# Designing a nanobody against DsrE

The target is the sulfur reduction protein DsrE from a Thermoproteota archaeon: MKRLVVYLAAPPYTSQLAEIALDICEKALDKGYDVCLFLYMDGVHLPKRGQRPLCLPNAERRLSTLIARGLRVFSCARCAGARGYGSSGYVHGVEVSSIYKLPELLKSGAKLIALGE

The starting nanobody, numbered sequentially rather than by an antibody scheme, is: QVQLQESGGGLVQAGGSLTLSCAVSGLPFSLYSMGWFRQAPGKEREFVAAITSTGGSTYYTDSVKGRFTISRDNAKNTVFLQMNSLKPEDTAVYYCAADVFGRLGYPNGVKSVDYWGQGTQVTVSS

A model of the two together, with the target as the first chain:
Amino acid sequence: MKRLVVYLAAPPYTSQLAEIALDICEKALDKGYDVCLFLYMDGVHLPKRGQRPLCLPNAERRLSTLIARGLRVFSCARCAGARGYGSSGYVHGVEVSSIYKLPELLKSGAKLIALGE
Amino acid sequence: QVQLQESGGGLVQAGGSLTLSCAVSGLPFSLYSMGWFRQAPGKEREFVAAITSTGGSTYYTDSVKGRFTISRDNAKNTVFLQMNSLKPEDTAVYYCAADVFGRLGYPNGVKSVDYWGQGTQVTVSS
Repeated sequence: MKRLVVYLAAPPYTSQLAEIALDICEKALDKGYDVCLFLYMDGVHLPKRGQRPLCLPNAERRLSTLIARGLRVFSCARCAGARGYGSSGYVHGVEVSSIYKLPELLKSGAKLIALGE
Repeated sequence: QVQLQESGGGLVQAGGSLTLSCAVSGLPFSLYSMGWFRQAPGKEREFVAAITSTGGSTYYTDSVKGRFTISRDNAKNTVFLQMNSLKPEDTAVYYCAADVFGRLGYPNGVKSVDYWGQGTQVTVSS
């Protein structure tokens, strides 16, 4: 099975990068990839519980739908901790992991798409 | 070189208990989800149990829920399967599995396995 890592270093609701990352994850899931989303820097805000974007598409709800479809989500522990996230601050299915997870995922044969800034 | 070494298999009477261990070397163990699969004669390898890299979540196939417990010791690079109330239907070769993507308890998780152990035989007599 082909593996894809989508790396996101940008928050939801500031630019289109988070929405583009989720679009790529969804399309890759549709094509039968093993898909992982790795969140770094401000990307660690994406799976926060309790988002209320009003007039914008709800990133938390969309992410939870993709997780139910088999998307694996990893959030960088240092980045999350620096921004006040504990284990209970995220939607179900998100794993807080070290940045060293990323090179290990790539060693497993995954392709990388990186989005940030 | 990555090695997964199972131990603790054997012959046990129905209703008995066994503890399987899997010692892992050659990979950064704390970054891998770990699991157990089993294969009975003439059947496909099936998922038994999985545990996330931090130990925060565990997953079990329905037929072993309440009887089997997976655990891990990241300081010793070892994953365990405590098997209680064993039944003849549990007779199989049990395989340790390592998966960096963390999909072992998900549909088609067997295809996500990065490394397999050699297997240990568990035989439950009636």

Every structure and outcome here is a computer's prediction of the interface, and none comes from an experiment.

## The CDR1 and CDR3 loops

Q: Binder L31, in CDR1, rests against the target's helical Y100 and K101, and its backbone hydrogen-bonds to K101. The backbone of binder G102, in CDR3, bonds to target R72. What do L31M and G102N do together?

A: The mutant is predicted to be highly damaging, with no reliable placement on the target. Glycine may supply a tight turn that asparagine cannot, though methionine could also be responsible.

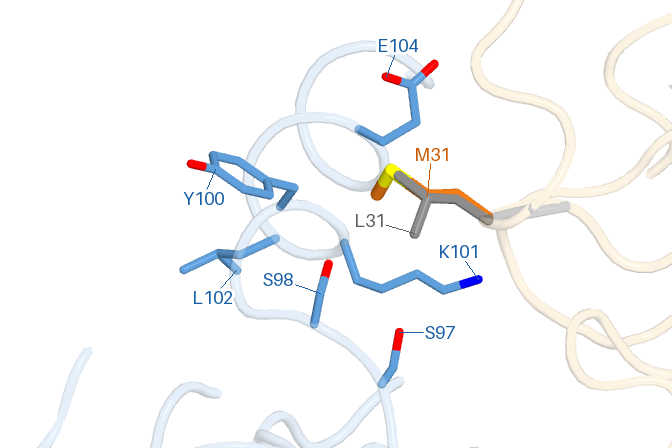
L31M overlaid on the earlier pose near target Y100, K101 and E104, with the old side chain gray, the new one orange and target residues blue. Here and below, any dashes link polar atoms that lie close in one sampled model; only those that persist from model to model count as bonds in the text.

Q: Binder F101 nestles among target R3, V5, D34, V35, C36, L105 and A110, where strands meet a helix. Binder Y106 touches target G70 and R72 and hydrogen-bonds to R72. How do F101W and Y106G fare?

A: They are predicted to be damaging. W101 keeps the same neighbors and adds hydrogen bonds to target S108 and, through its backbone, R72. Binder R103 gains one to target V35's backbone. However, G106 makes no lasting contact, and target R3 loses its salt bridge to binder D99 and a hydrogen bond to binder S112. These losses may outweigh the gains.

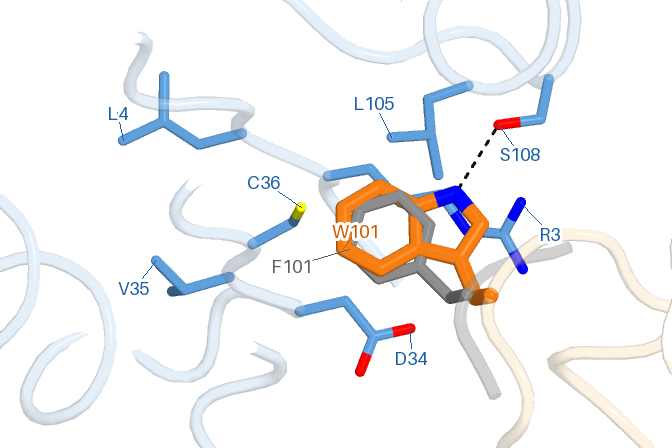
F101W among target R3, C36, L105 and S108.

Q: Binder V100 lies against target K101, E104 and L105, with a backbone bond to K101. What happens when V100R is paired with Y106P, which replaces the tyrosine beside target G70 and R72?

A: The prediction is strongly damaging, and the model cannot settle on a binding position. Arginine may be too long and charged for the valine's site, or proline may distort CDR3.

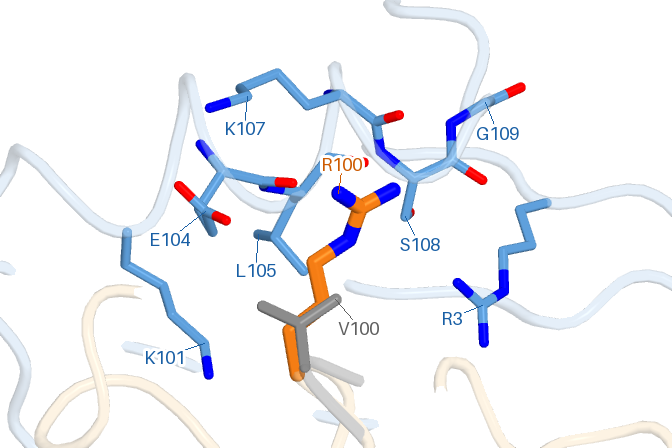
V100R overlaid on the earlier pose beside target K101, E104 and L105.

Q: L31W enlarges the binder residue against target Y100 and K101, while F101T shrinks the one against target V5, C36 and L105. What follows?

A: This pair is predicted to be severely damaging, leaving the complex uncertain. Threonine probably underfills the phenylalanine's largely hydrophobic pocket, and tryptophan may crowd the helix.

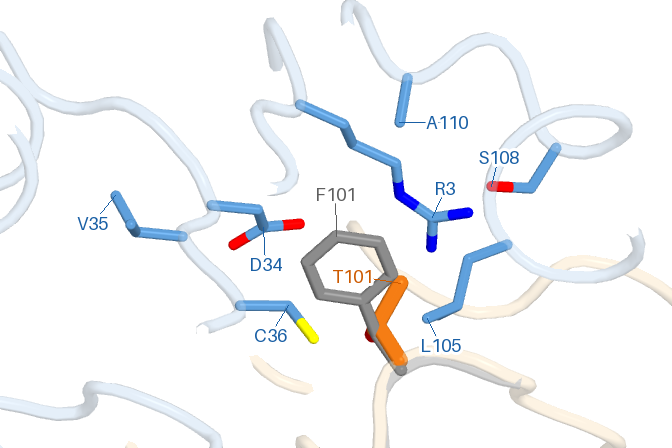
F101T overlaid on the earlier pose near target R3, C36 and L105.

Q: Binder P28 touches target E104, close to where binder L31 meets target Y100 and K101. How does CDR1 respond to P28I with L31P?

A: The change is predicted to be very damaging, and no dependable pose emerges. Removing one proline and adding another plausibly reshapes the loop that faces the helix.

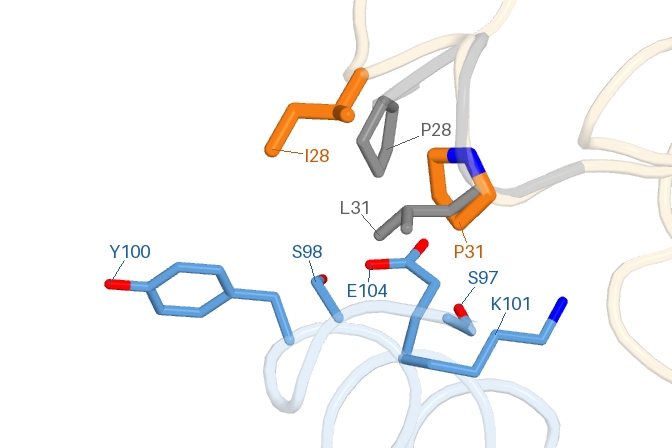
P28I and L31P overlaid on the earlier pose beside target Y100, K101 and E104.

Q: Binder D99 forms a salt bridge with target R3. Binder R103 forms one with target D34, touches R72 and hydrogen-bonds to the backbone of G70. What is the effect of D99E and R103S?

A: A highly damaging effect is predicted, with no trustworthy docked structure. Glutamate keeps the charge but may misplace it, while serine gives up arginine's charge and reach. Their separate costs are unknown.

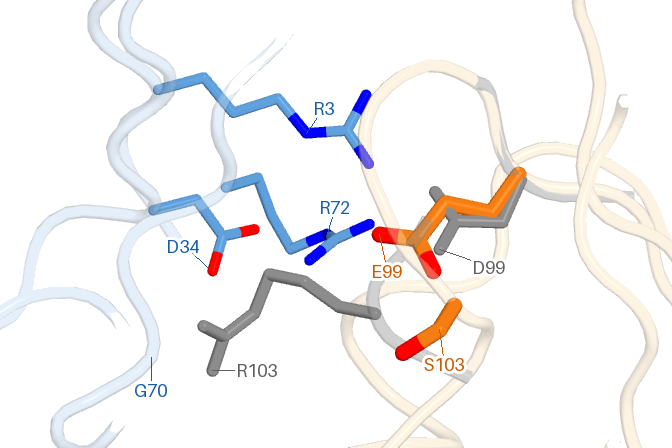
D99E and R103S overlaid on the earlier pose near target R3, D34, G70 and R72.

Q: F101E puts an acid at the binder position facing target V5, C36 and L105. G102Q replaces the adjacent glycine, whose backbone bonds to target R72. What results?

A: The mutant is predicted to be plainly damaging, and its placement is unresolved. Burying a charge among nonpolar side chains is usually costly, and glutamine may also hinder the turn.

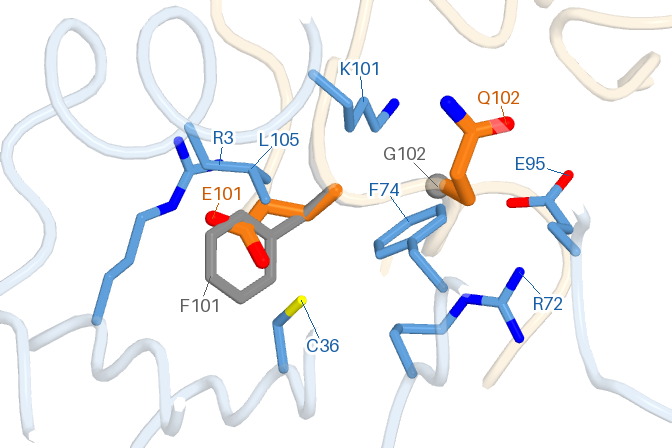
F101E and G102Q overlaid on the earlier pose near target R3, C36, R72 and L105.

Q: What if the same binder positions, in the pocket by target C36 and next to target R72, receive F101W and G102K?

A: The outcome is predicted to be severely damaging, without a credible pose. W101 fitted the pocket in the earlier mutant that kept G102, which casts suspicion on the lysine, although that mutant also differed at position 106.

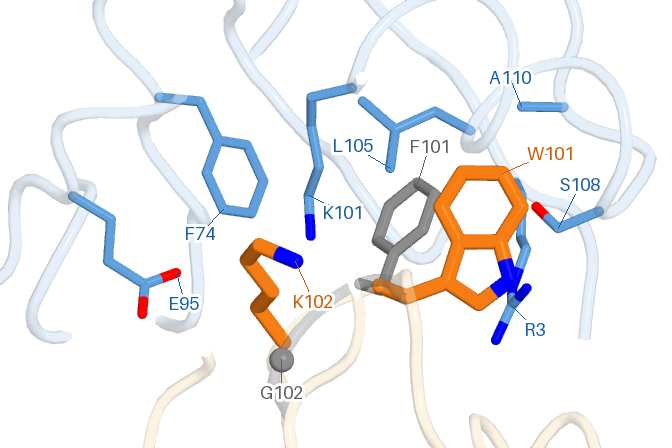
F101W and G102K overlaid on the earlier pose near target R3, F74, K101 and L105.

Q: L31F brings an aromatic ring to the binder's contact with target Y100 and K101. G102I adds a branched side chain where the backbone meets target R72. How does this combination do?

A: It is predicted to be strongly damaging, and the nanobody finds no consistent position. Isoleucine restricts the backbone much more than glycine does, and the ring may fit the helix less well than leucine.

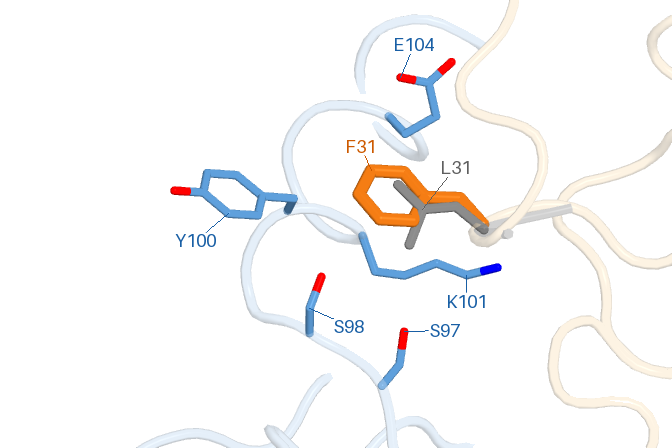
L31F overlaid on the earlier pose beside target Y100, K101 and E104.

## The strand surface around target R72 and E95

Q: Binder S53, in CDR2, only grazes target E95. What comes of S53H together with G102Y, at the glycine bonded to target R72?

A: The pair is predicted to be very damaging, with the binding mode left uncertain. Varied replacements of G102 have fared poorly, suggesting little room for a side chain, though each came with another mutation.

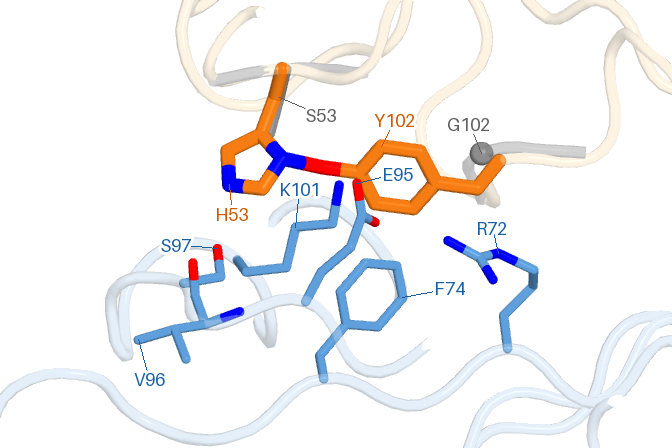
S53H and G102Y overlaid on the earlier pose near target R72, F74, E95 and K101.

Q: Binder R103 pairs with target D34, and both it and binder Y106 contact target G70 and R72. What do R103N and Y106R achieve?

A: This mutant is predicted to be advantageous and replaces the starting design as the running best. N103 only brushes target D34 and R72. R106 lies against target G70 and hydrogen-bonds to its backbone, as R103 did, but approaches the like-charged R72. Binder S112 loses a hydrogen bond to target R3. The contacts do not readily explain the gain.

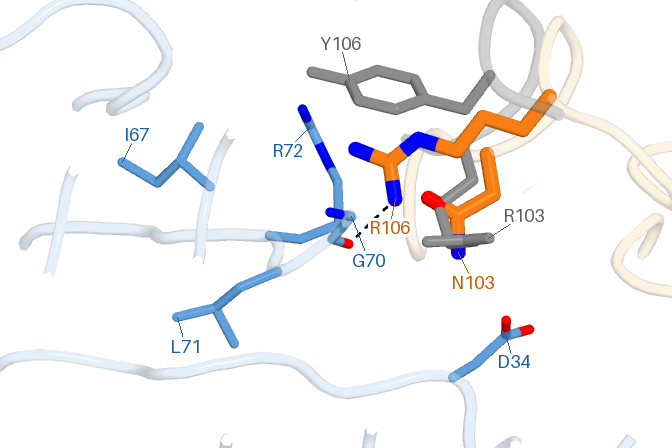
R103N and Y106R beside target D34, G70 and R72.

Q: In the running best, binder S53 hydrogen-bonds to target E95, and binder G105 has no stable partner. What about S53E with G105Y?

A: The mutations are predicted to be advantageous, and both are carried forward. E53 forms salt bridges with target R72 and K101 and touches F74, despite sitting near the acidic E95. Y105 only skims R72. Binder T54 now hydrogen-bonds to target E95, binder F101 reaches target L4, and binder R106 no longer crowds R72. An acid between basic residues is a plausible source of the gain, but it is not tested alone.

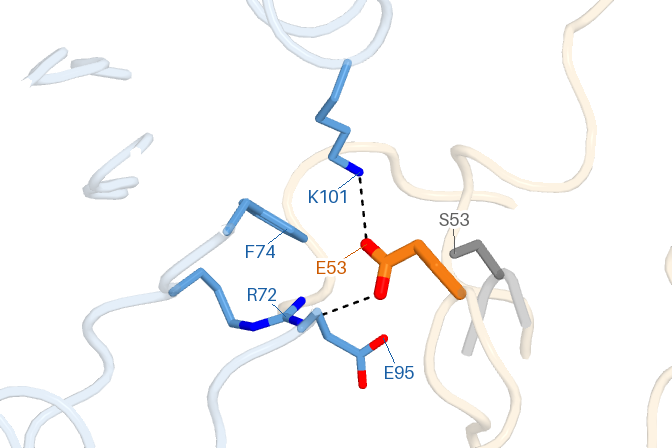
S53E among target R72, F74, E95 and K101.

## The helix face and neighboring strands

Q: Binder Y32 rests on target E104 and hydrogen-bonds to it, while binder N103 now hydrogen-bonds to target D34. How do Y32S and N103W compare with the running best?

A: They are predicted to be highly damaging, and no convincing complex forms in the model. Serine is probably too short to replace tyrosine at E104, and tryptophan may be too broad for position 103.

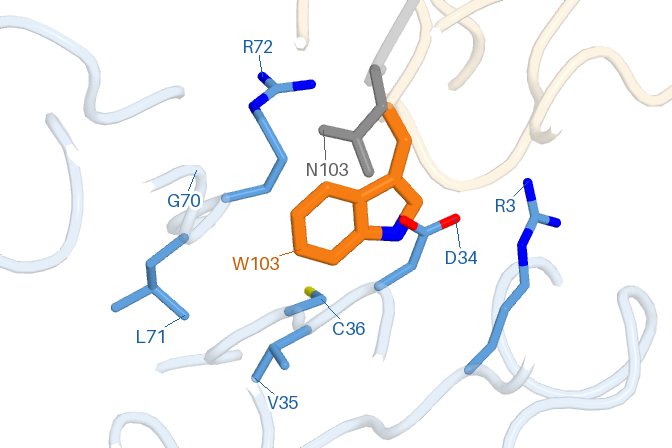
N103W overlaid on the earlier pose near target D34, G70 and R72.

Q: L31F again alters the binder's contact with target Y100 and K101, this time alongside D99I, at the salt bridge to target R3. What is the result?

A: The prediction is severely damaging, with no well-defined pose. Isoleucine cannot pair with arginine's charge, but the phenylalanine, also present in an earlier damaging mutant, may share the blame.

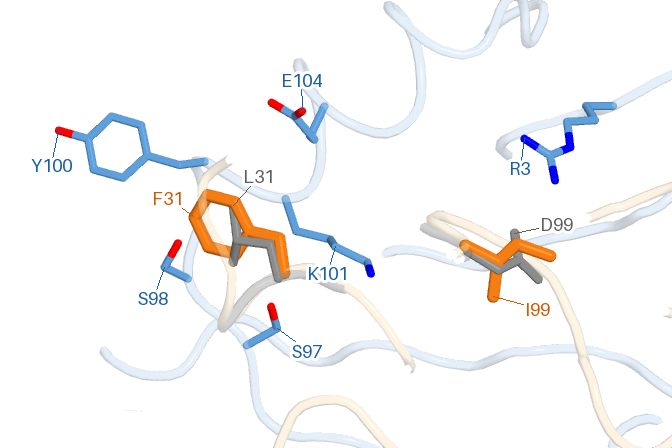
L31F and D99I overlaid on the earlier pose near target R3, Y100, K101 and E104.

Q: Binder T54 hydrogen-bonds to target E95, while binder V113 has no persistent target contact. What does trimming them with T54S and V113A do?

A: The mutant is predicted to be advantageous and becomes the running best. Neither new residue holds a steady contact. Binder E53 gains a hydrogen bond to target S97 but loses its R72 salt bridge and F74 contact. Binder N103 settles against target R72, S112 regains its bond to target R3, and F101 leaves target L4. The smaller side chains may let the loops adjust, but these exchanges offer no clear explanation.

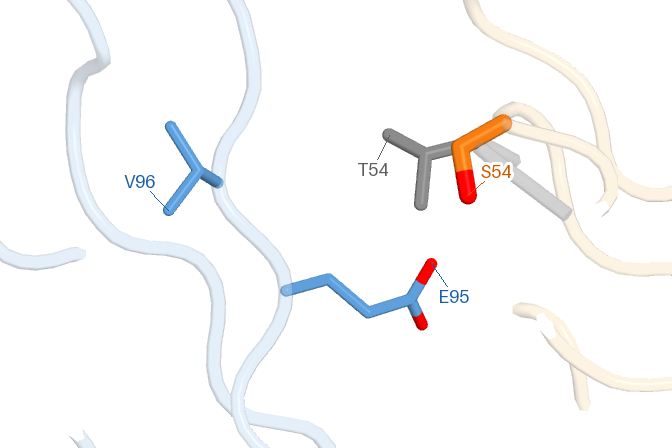
T54S beside target E95 and V96.

## What DsrE wants from a binder

The best design overall carries S53E, T54S, R103N, G105Y, Y106R and V113A. It has a confidently modelled interface and is predicted to be far better than the start.

Its sequence is: QVQLQESGGGLVQAGGSLTLSCAVSGLPFSLYSMGWFRQAPGKEREFVAAITESGGSTYYTDSVKGRFTISRDNAKNTVFLQMNSLKPEDTAVYYCAADVFGNLYRPNGVKSADYWGQGTQVTVSS

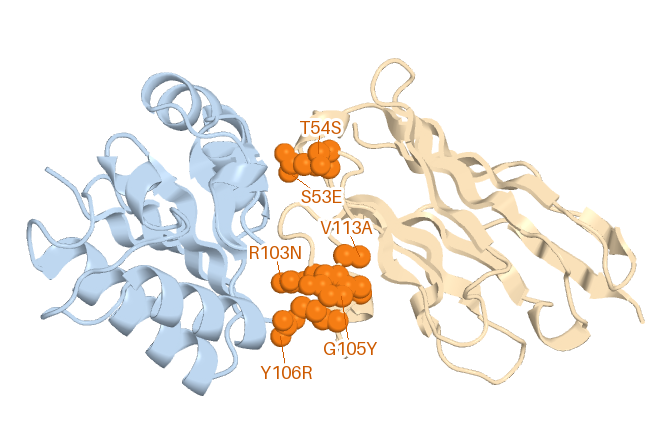
The final complex, with the target pale blue, the binder pale orange and side chains that differ from the start as orange spheres.

The predictions favor keeping an aromatic anchor, binder F101, in the pocket around target V5, C36 and L105, followed by the flexible G102. Target R3 is served by the binder's acidic D99 and D114 and by hydrogen bonds from S112. The target helix spanning Y100 to L105 suits the binder's moderately sized nonpolar P28, L31 and V100, with Y32 bonding to target E104.

At the edges, the favored design places an acid at binder position 53 near target K101, asparagine at 103 against target R72, and arginine at 106 by target G70. Because mutations came in pairs, each individual preference is an inference.

The predictions argue against small or charged replacements for binder F101, any tested side chain at 102, and new prolines at 31 or 106. They also discourage disturbing D99, V100 or the CDR1 residues that face the helix.